Scientist: What is the target, and where does the nanobody sit on it?

Colleague: It is an Amphi-Trp domain-containing protein, possibly just one domain of it. The modelled site spans a helix, a loop and the strand region that follows.

Scientist: These are the sequences, each numbered straight through, without antibody numbering.

Target: MVQRTTSAETLDRDAVAARLEGIAASLRSDDEFTVRVENKDITLRPTDSITFEVDVVEKQAVFRGDRETIKLELDWRPE

Starting nanobody: QVQLVESGGGLVQAGGSLRLSCAASGRTSSILAMGWFRQAPGKEREFVAAISWVSGSTYYADSVKGRFTISRDNAKNTVYLQMNSLKPEDTAVYYCAAITVALAPYTSESGYNYWGQGTQVTVSS

Structure prediction before any mutation:
Amino acid sequence: MVQRTTSAETLDRDAVAARLEGIAASLRSDDEFTVRVENKDITLRPTDSITFEVDVVEKQAVFRGDRETIKLELDWRPE
Amino acid sequence: QVQLVESGGGLVQAGGSLRLSCAASGRTSSILAMGWFRQAPGKEREFVAAISWVSGSTYYADSVKGRFTISRDNAKNTVYLQMNSLKPEDTAVYYCAAITVALAPYTSESGYNYWGQGTQVTVSS
């Protein structure tokens, strides 16, 4: 069974940075941490090794301007 | 579990200053941000200021920019709110609050999962 909780927001740069720094600090903390997605608080328990995937996607359009995306994925198998 | 204790409230004349303090105790290593909210009689509680525990970045409501300064003392797990050029409209109970949940918004009440008891600030005209 797959459970998925998603959210999407448009935020200024400082707000995005605040969100990312929270994840970074949480990874340094104890064995578990809680994240807020939409209106749910979800507790996660990362293992010692984490698969960290980074994708940069560059889309170019001649008249409408380019689009740049960075995708970050962290995954692990809970014990 | 984080406990928050505010201090420094009181009565002050318009144009004056006060400094609020909020000491955090308990599992303070999980704190990601701390902030101040206020509630005047008959009004909803509103955001005042926040500081990231990670980066030290500060956030202010428009109504207090230039007059209030939030800061922290890293060694004491304490956040401060320096309130200058106080106005009668600043009269409220001021609450200290903390975020321990990642991805929670820093400038919205909904992001804060620990709260202090509040301290009264009264600004007389």
């Amino acid at each position: 069974m797959v459970q998925r909780t998603t959210s999407a927001e448009t935020l200024d740069r400082d707000a995005v940075a605040a969100r990312l720094e929270g994840i970074a600090a949480s990874l340094r903390s104890d064995d578990e941490f809680t994240v807020r997605v939409e209106n749910k608080d979800i507790t996660l328990r990362p293992t010692d090794s984490i698969t960290f995937e980074v994708d940069v996607v560059e889309k170019q359009a001649v008249f409408r301007g380019d689009r740049e995306t960075i995708k970050l994925e962290l995954d692990w198998r809970p014990e | 579990q984080v406990q928050l204790v505010e201090s420094g409230g009181g009565l002050v004349q318009a144009g004056g200053s006060l400094r609020l303090s909020c000491a955090a105790s308990g599992r303070t290593s999980s704190i990601l941000a701390m902030g101040w909210f206020r509630q005047a009689p008959g009004k909803e509680r509103e955001f005042v200021a926040a500081i990231s525990w990670v980066s030290g970045s500060t956030y202010y409501a428009d109504s207090v920019k230039g007059r209030f300064t939030i800061s922290r003392d890293n060694a004491k797990n304490t956040v401060y709110l320096q309130m200058n050029s106080l106005k009668p409209e600043d009269t409220a109970v001021y609450y200290c609050a903390a975020i321990t949940v990642a991805l929670a918004p820093y400038t919205s009440e909904s992001g804060y999962n620990y709260w202090g008891q509040g301290t009264q600030v009264t600004v007389s005209s």

What decides how a design fares?

Colleague: A model's assessment of the interface does, so structures and outcomes alike are computed rather than measured.

Scientist: How does S52T/L103K, in CDR2 and CDR3, compare with the starting design?

Colleague: It comes out far behind in the prediction. Binder S52 hydrogen-bonds to target E21, while L103 lies against target R19 and I23, its backbone bonding to R19. The variant has no reliable pose, so its contacts are unknown, but lysine plausibly suits neither the positive arginine nor the nonpolar isoleucine.

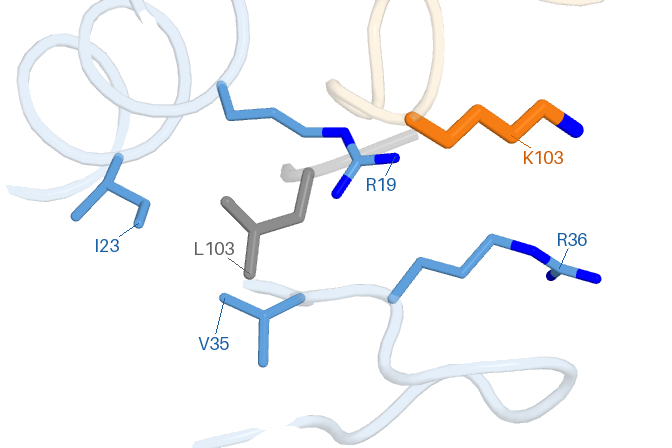
L103K is shown near target R19, I23, V35 and R36, with the old side chain gray, the new one orange and target residues blue. In every panel, a dashed line is a polar contact in that particular model; some don't hold up in repeat predictions, and the text doesn't count them.

Scientist: What about Y106I/G111R, both in CDR3?

Colleague: It ranks much lower, and the model cannot place it with confidence. In the incumbent, still the starting design, Y106 rests on target A18 and G111 grazes target R36. Bringing two arginines together may be costly.

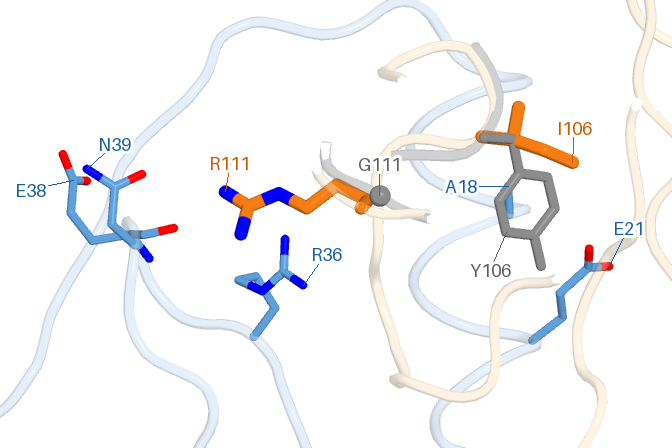
Y106I/G111R is laid onto the earlier pose, near target A18, E21 and R36.

Scientist: And S55D/P105M?

Colleague: The modelled interaction gets far weaker, with no dependable pose. In CDR2, S55 hydrogen-bonds to target E21, which an aspartate would probably repel. In CDR3, P105 only brushes target R19, though methionine could loosen the loop.

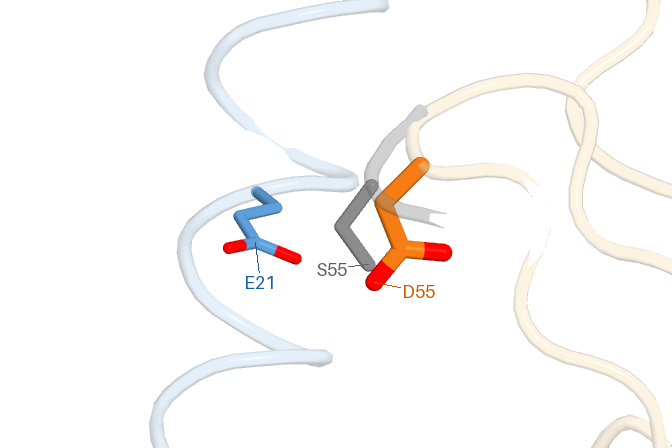
S55D is shown with target E21.

Scientist: How does L103F/Y106E fare?

Colleague: It ranks about level, so the incumbent stays. Phenylalanine keeps the packing on target R19 and I23 and adds V35, but loses the backbone bond to R19. Glutamate gives up target A18 and finds no lasting partner. The binder also loses L32's contact with target G22 and both serine bonds to target E21, so gains and losses may cancel.

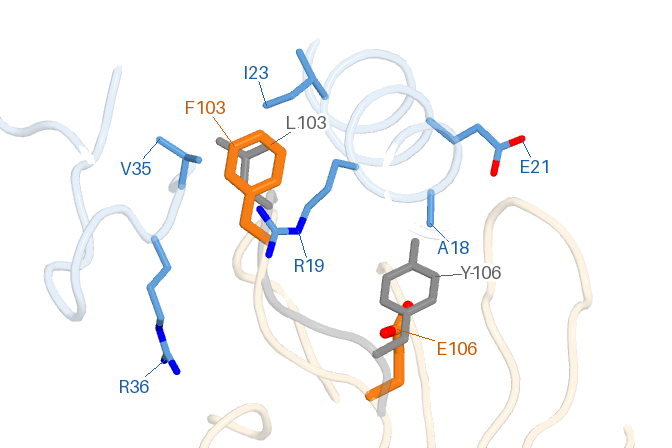
L103F/Y106E is shown with target A18, R19, I23 and V35.

Scientist: What does L32Y/A102V do, in CDR1 and CDR3?

Colleague: Predicted affinity falls sharply. Binder L32 lies on target G22, while A102 nestles against target I23 and V35 and pairs its backbone with T34 and R36. The new pose is uncertain, but a bulky ring or a branch close to the backbone might disturb that fit.

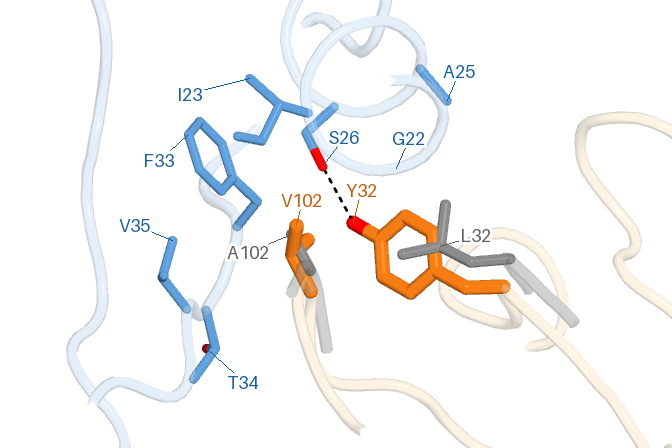
A102V/L32Y is shown with target G22, I23, T34 and V35.

Scientist: And S52P/V101Q?

Colleague: It is predicted to bind far more weakly and has no settled pose. Proline cannot donate serine's hydrogen bond to target E21. In CDR3, V101 lies along target T34, V35 and R36, where a flexible, polar glutamine may fit less well.

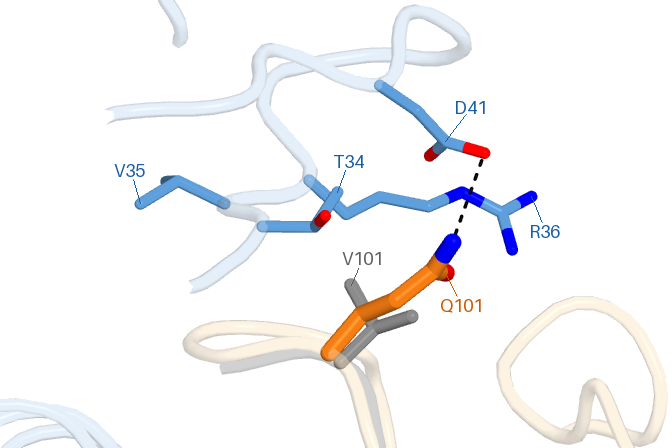
V101Q is shown with target T34, V35, R36 and D41.

Scientist: What happens with L32W/V54I?

Colleague: It ranks lower. Binder L32 and CDR2's V54 sit against target G22 and E21, respectively. Both substitutions add bulk and could crowd the helix, though the placement is too uncertain to tell.

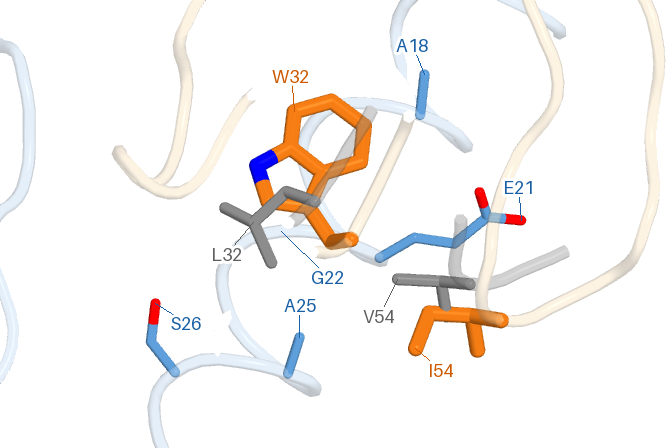
L32W/V54I is shown with target E21, G22, A25 and S26.

Scientist: How about S52D/G111Y?

Colleague: It falls well behind in the prediction, without a trustworthy pose. Aspartate would turn a hydrogen-bond partner of target E21 into a like charge. Tyrosine puts a large ring where glycine only skims target R36.

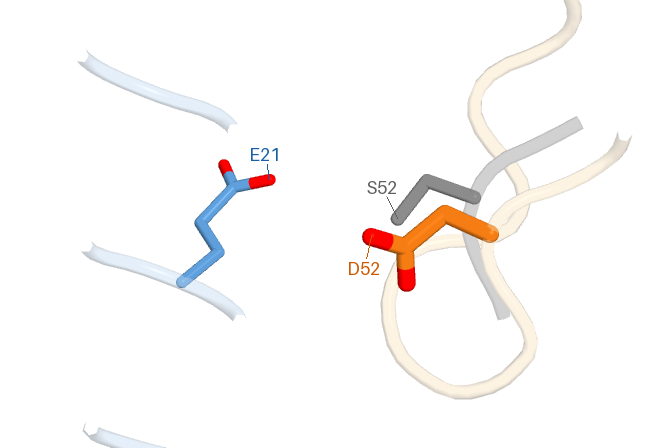
S52D is shown with target E21.

Scientist: And S55F/L103T?

Colleague: The modelled interaction weakens greatly, and no clear pose emerges. Phenylalanine lacks the hydroxyl that bonds to target E21, and threonine offers less nonpolar surface than leucine to target R19 and I23. Either could matter.

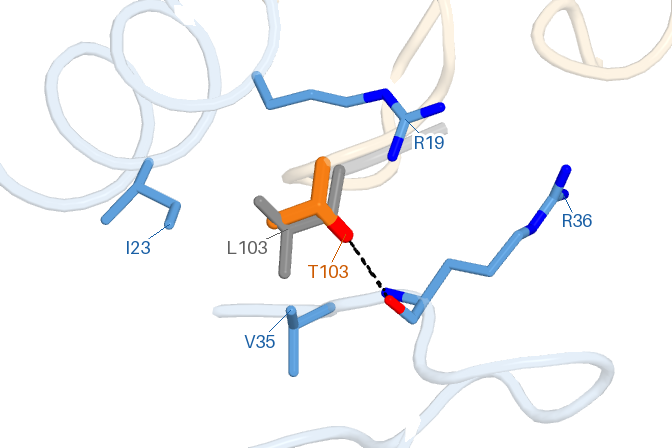
L103T is shown with target R19, I23, V35 and R36.

Scientist: Where does S52H/S110Q land?

Colleague: It comes out behind in the prediction, with its placement unresolved. Histidine may be too large for serine's spot beside target E21. In CDR3, S110 bonds to target R36 through its backbone, which glutamine could also do, so contacts say little about that substitution.

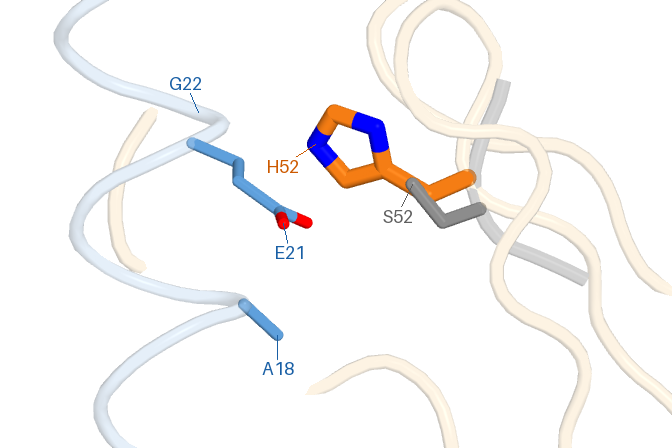
S52H is shown with target A18, E21 and G22.

Scientist: What if the pair is S52H/Y106D?

Colleague: Predicted affinity falls here too, again with a doubtful pose. Aspartate removes the ring resting on target A18, but the design with glutamate there held level. That casts suspicion on the shared histidine without isolating it.

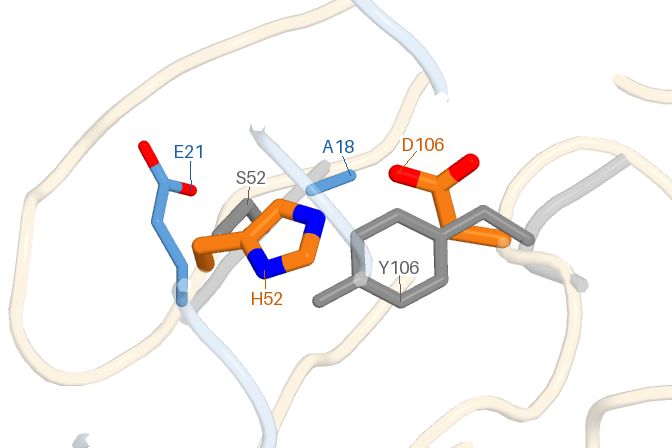
S52H/Y106D is shown with target A18 and E21.

Scientist: And L32E/V101L?

Colleague: It ranks far lower and cannot be reliably positioned. Glutamate puts a charge where leucine covers target G22. Leucine at 101 stays nonpolar but branches farther out than valine, which may suit the stretch along target T34 to R36 less well.

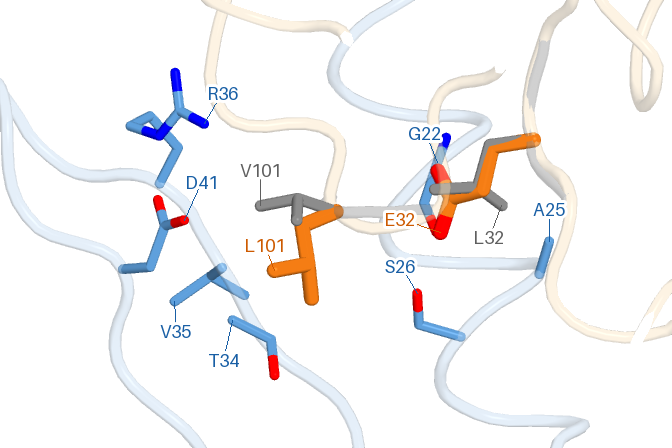
V101L/L32E is laid onto the earlier pose, near target G22, T34, V35 and R36.

Scientist: What does A102N/A104T do in CDR3?

Colleague: It comes out ahead in the prediction and becomes the incumbent. Asparagine keeps alanine's packing and its backbone pairing with target T34 and R36. It also reaches the target helix, touching G22 and hydrogen-bonding to S26 and the I23 backbone. Threonine packs against target R36, which alanine hardly reached.

These additions seem to outweigh losing binder S52's bond to target E21 and L103's backbone bond to target R19, though neither substitution can take sole credit.

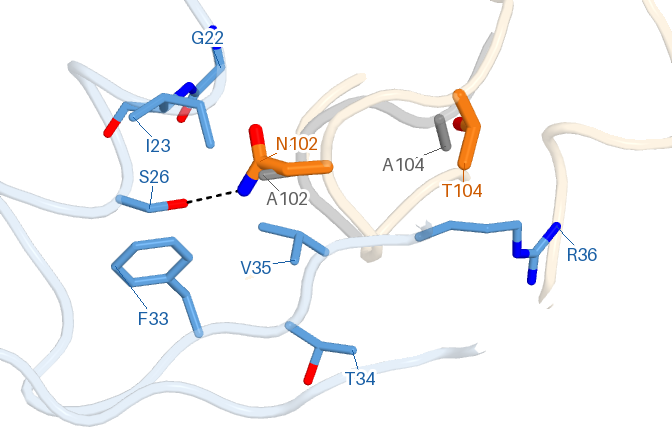
A102N/A104T is shown with target G22, I23, S26, T34 and R36.

Scientist: On that incumbent, how does L103I/T104S fare?

Colleague: It is predicted to bind much more weakly, with no convincing pose. Binder L103 now covers target R19, I23 and V35, and isoleucine's earlier branch may fit them poorly. Serine drops threonine's methyl group, possibly reducing the packing on target R36.

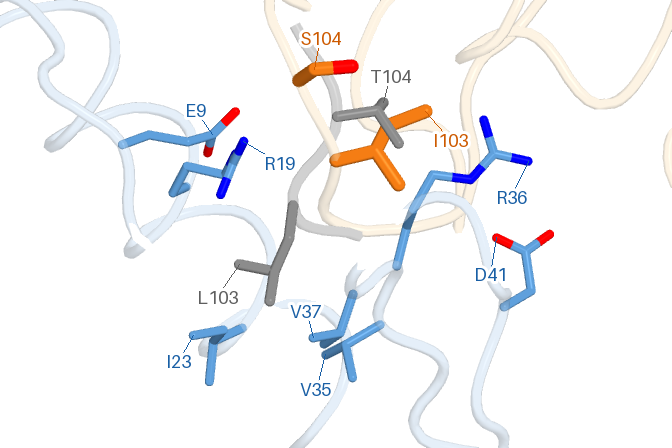
L103I/T104S is shown with target R19, I23, V35 and R36.

Scientist: And S55Y/L103Y?

Colleague: The modelled interaction gets much weaker, leaving the pose in doubt. One tyrosine may crowd target E21, where serine hydrogen-bonds. The other may bury a hydroxyl near target I23 and V35, since the design with plain phenylalanine there held level.

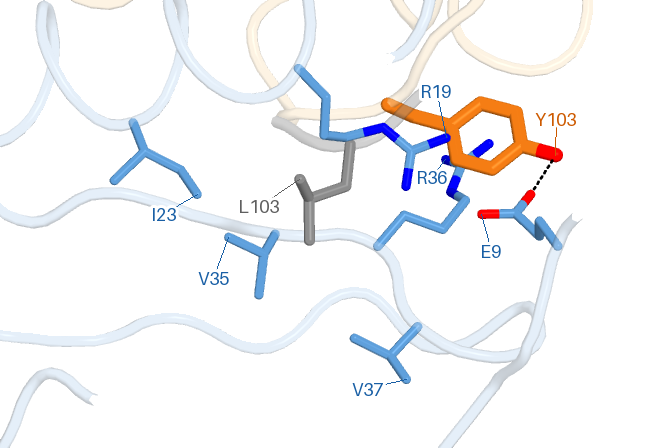
L103Y is shown with target R19, I23 and V35.

Scientist: What about R27I/V101I, in CDR1 and CDR3?

Colleague: It ranks higher, and both substitutions are carried forward. Binder I101 packs along target T34, V35 and R36 as valine did, keeping the early branch while adding a carbon. Binder I27 has no persistent contact, where arginine just grazed target E32. Nearby, binder S30 gains backbone and side-chain hydrogen bonds to target D30, perhaps because CDR1 settles differently.

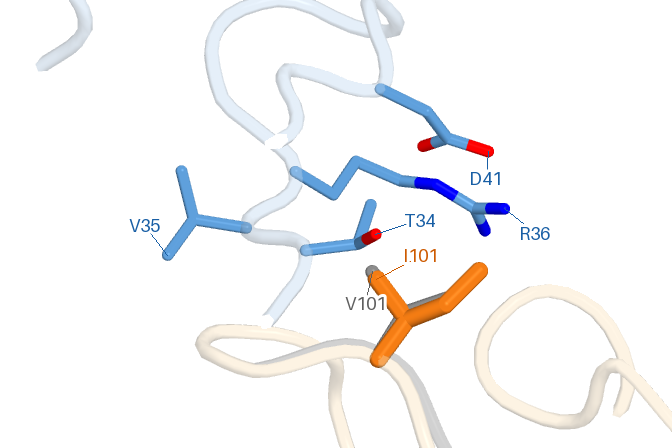
V101I is shown with target T34, V35, R36 and D41.

Scientist: And P105D/G111S on top of those?

Colleague: Predicted affinity rises, making this the incumbent. The contacts don't explain it: positions 105 and 111 still only brush target R19 and R36, respectively, and binder Y106 loses its contact with target A18. Aspartate might complement R19's charge, but no salt bridge appears.

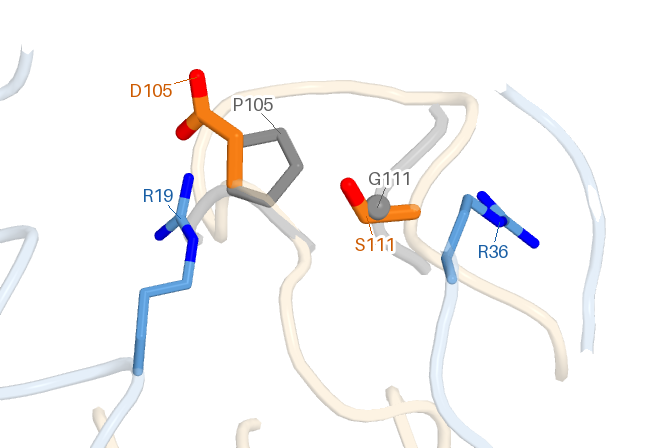
P105D/G111S is shown with target R19 and R36.

Scientist: Which design is best overall?

Colleague: That one, carrying R27I/V101I/A102N/A104T/P105D/G111S. It ranks far above the start, and its predicted interface is confident.

Final nanobody: QVQLVESGGGLVQAGGSLRLSCAASGITSSILAMGWFRQAPGKEREFVAAISWVSGSTYYADSVKGRFTISRDNAKNTVYLQMNSLKPEDTAVYYCAAITINLTDYTSESSYNYWGQGTQVTVSS

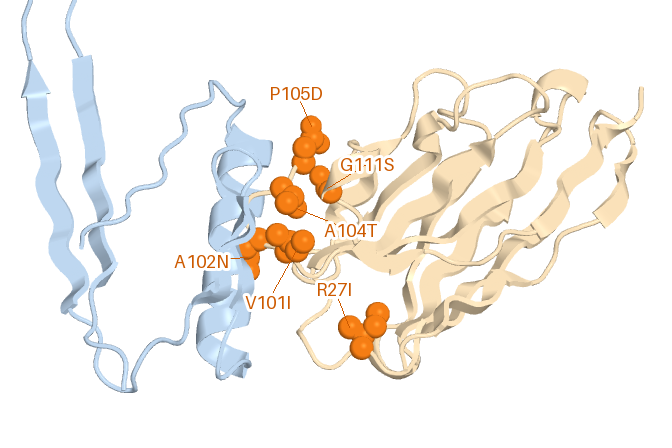
The final complex is shown with the target pale blue, the binder pale orange and side chains that differ from the start as orange spheres.

Scientist: So what does this target want from a binder?

Colleague: The predictions favor a CDR3 that pairs with the target's strand while reaching its helix. That means branched, nonpolar isoleucine at 101 along target T34 to R36 and D41, and asparagine at 102 bonding to target S26 and the I23 backbone. Leucine at 103 covers target R19, I23 and V35, with phenylalanine a possible alternative. Threonine at 104 packs on target R36 and bonds through its backbone to R19, while S110's backbone bonds to target R36.

Around that core, they favor serine at 30 for target D30, and moderate nonpolar side chains at 32 and 54 against target G22 and E21. Since substitutions come in pairs, the cautions are inferences: avoid acidic or bulky residues at 52 and 55, large rings or charge at 32, polar groups or early branching at 103, and large side chains at 111.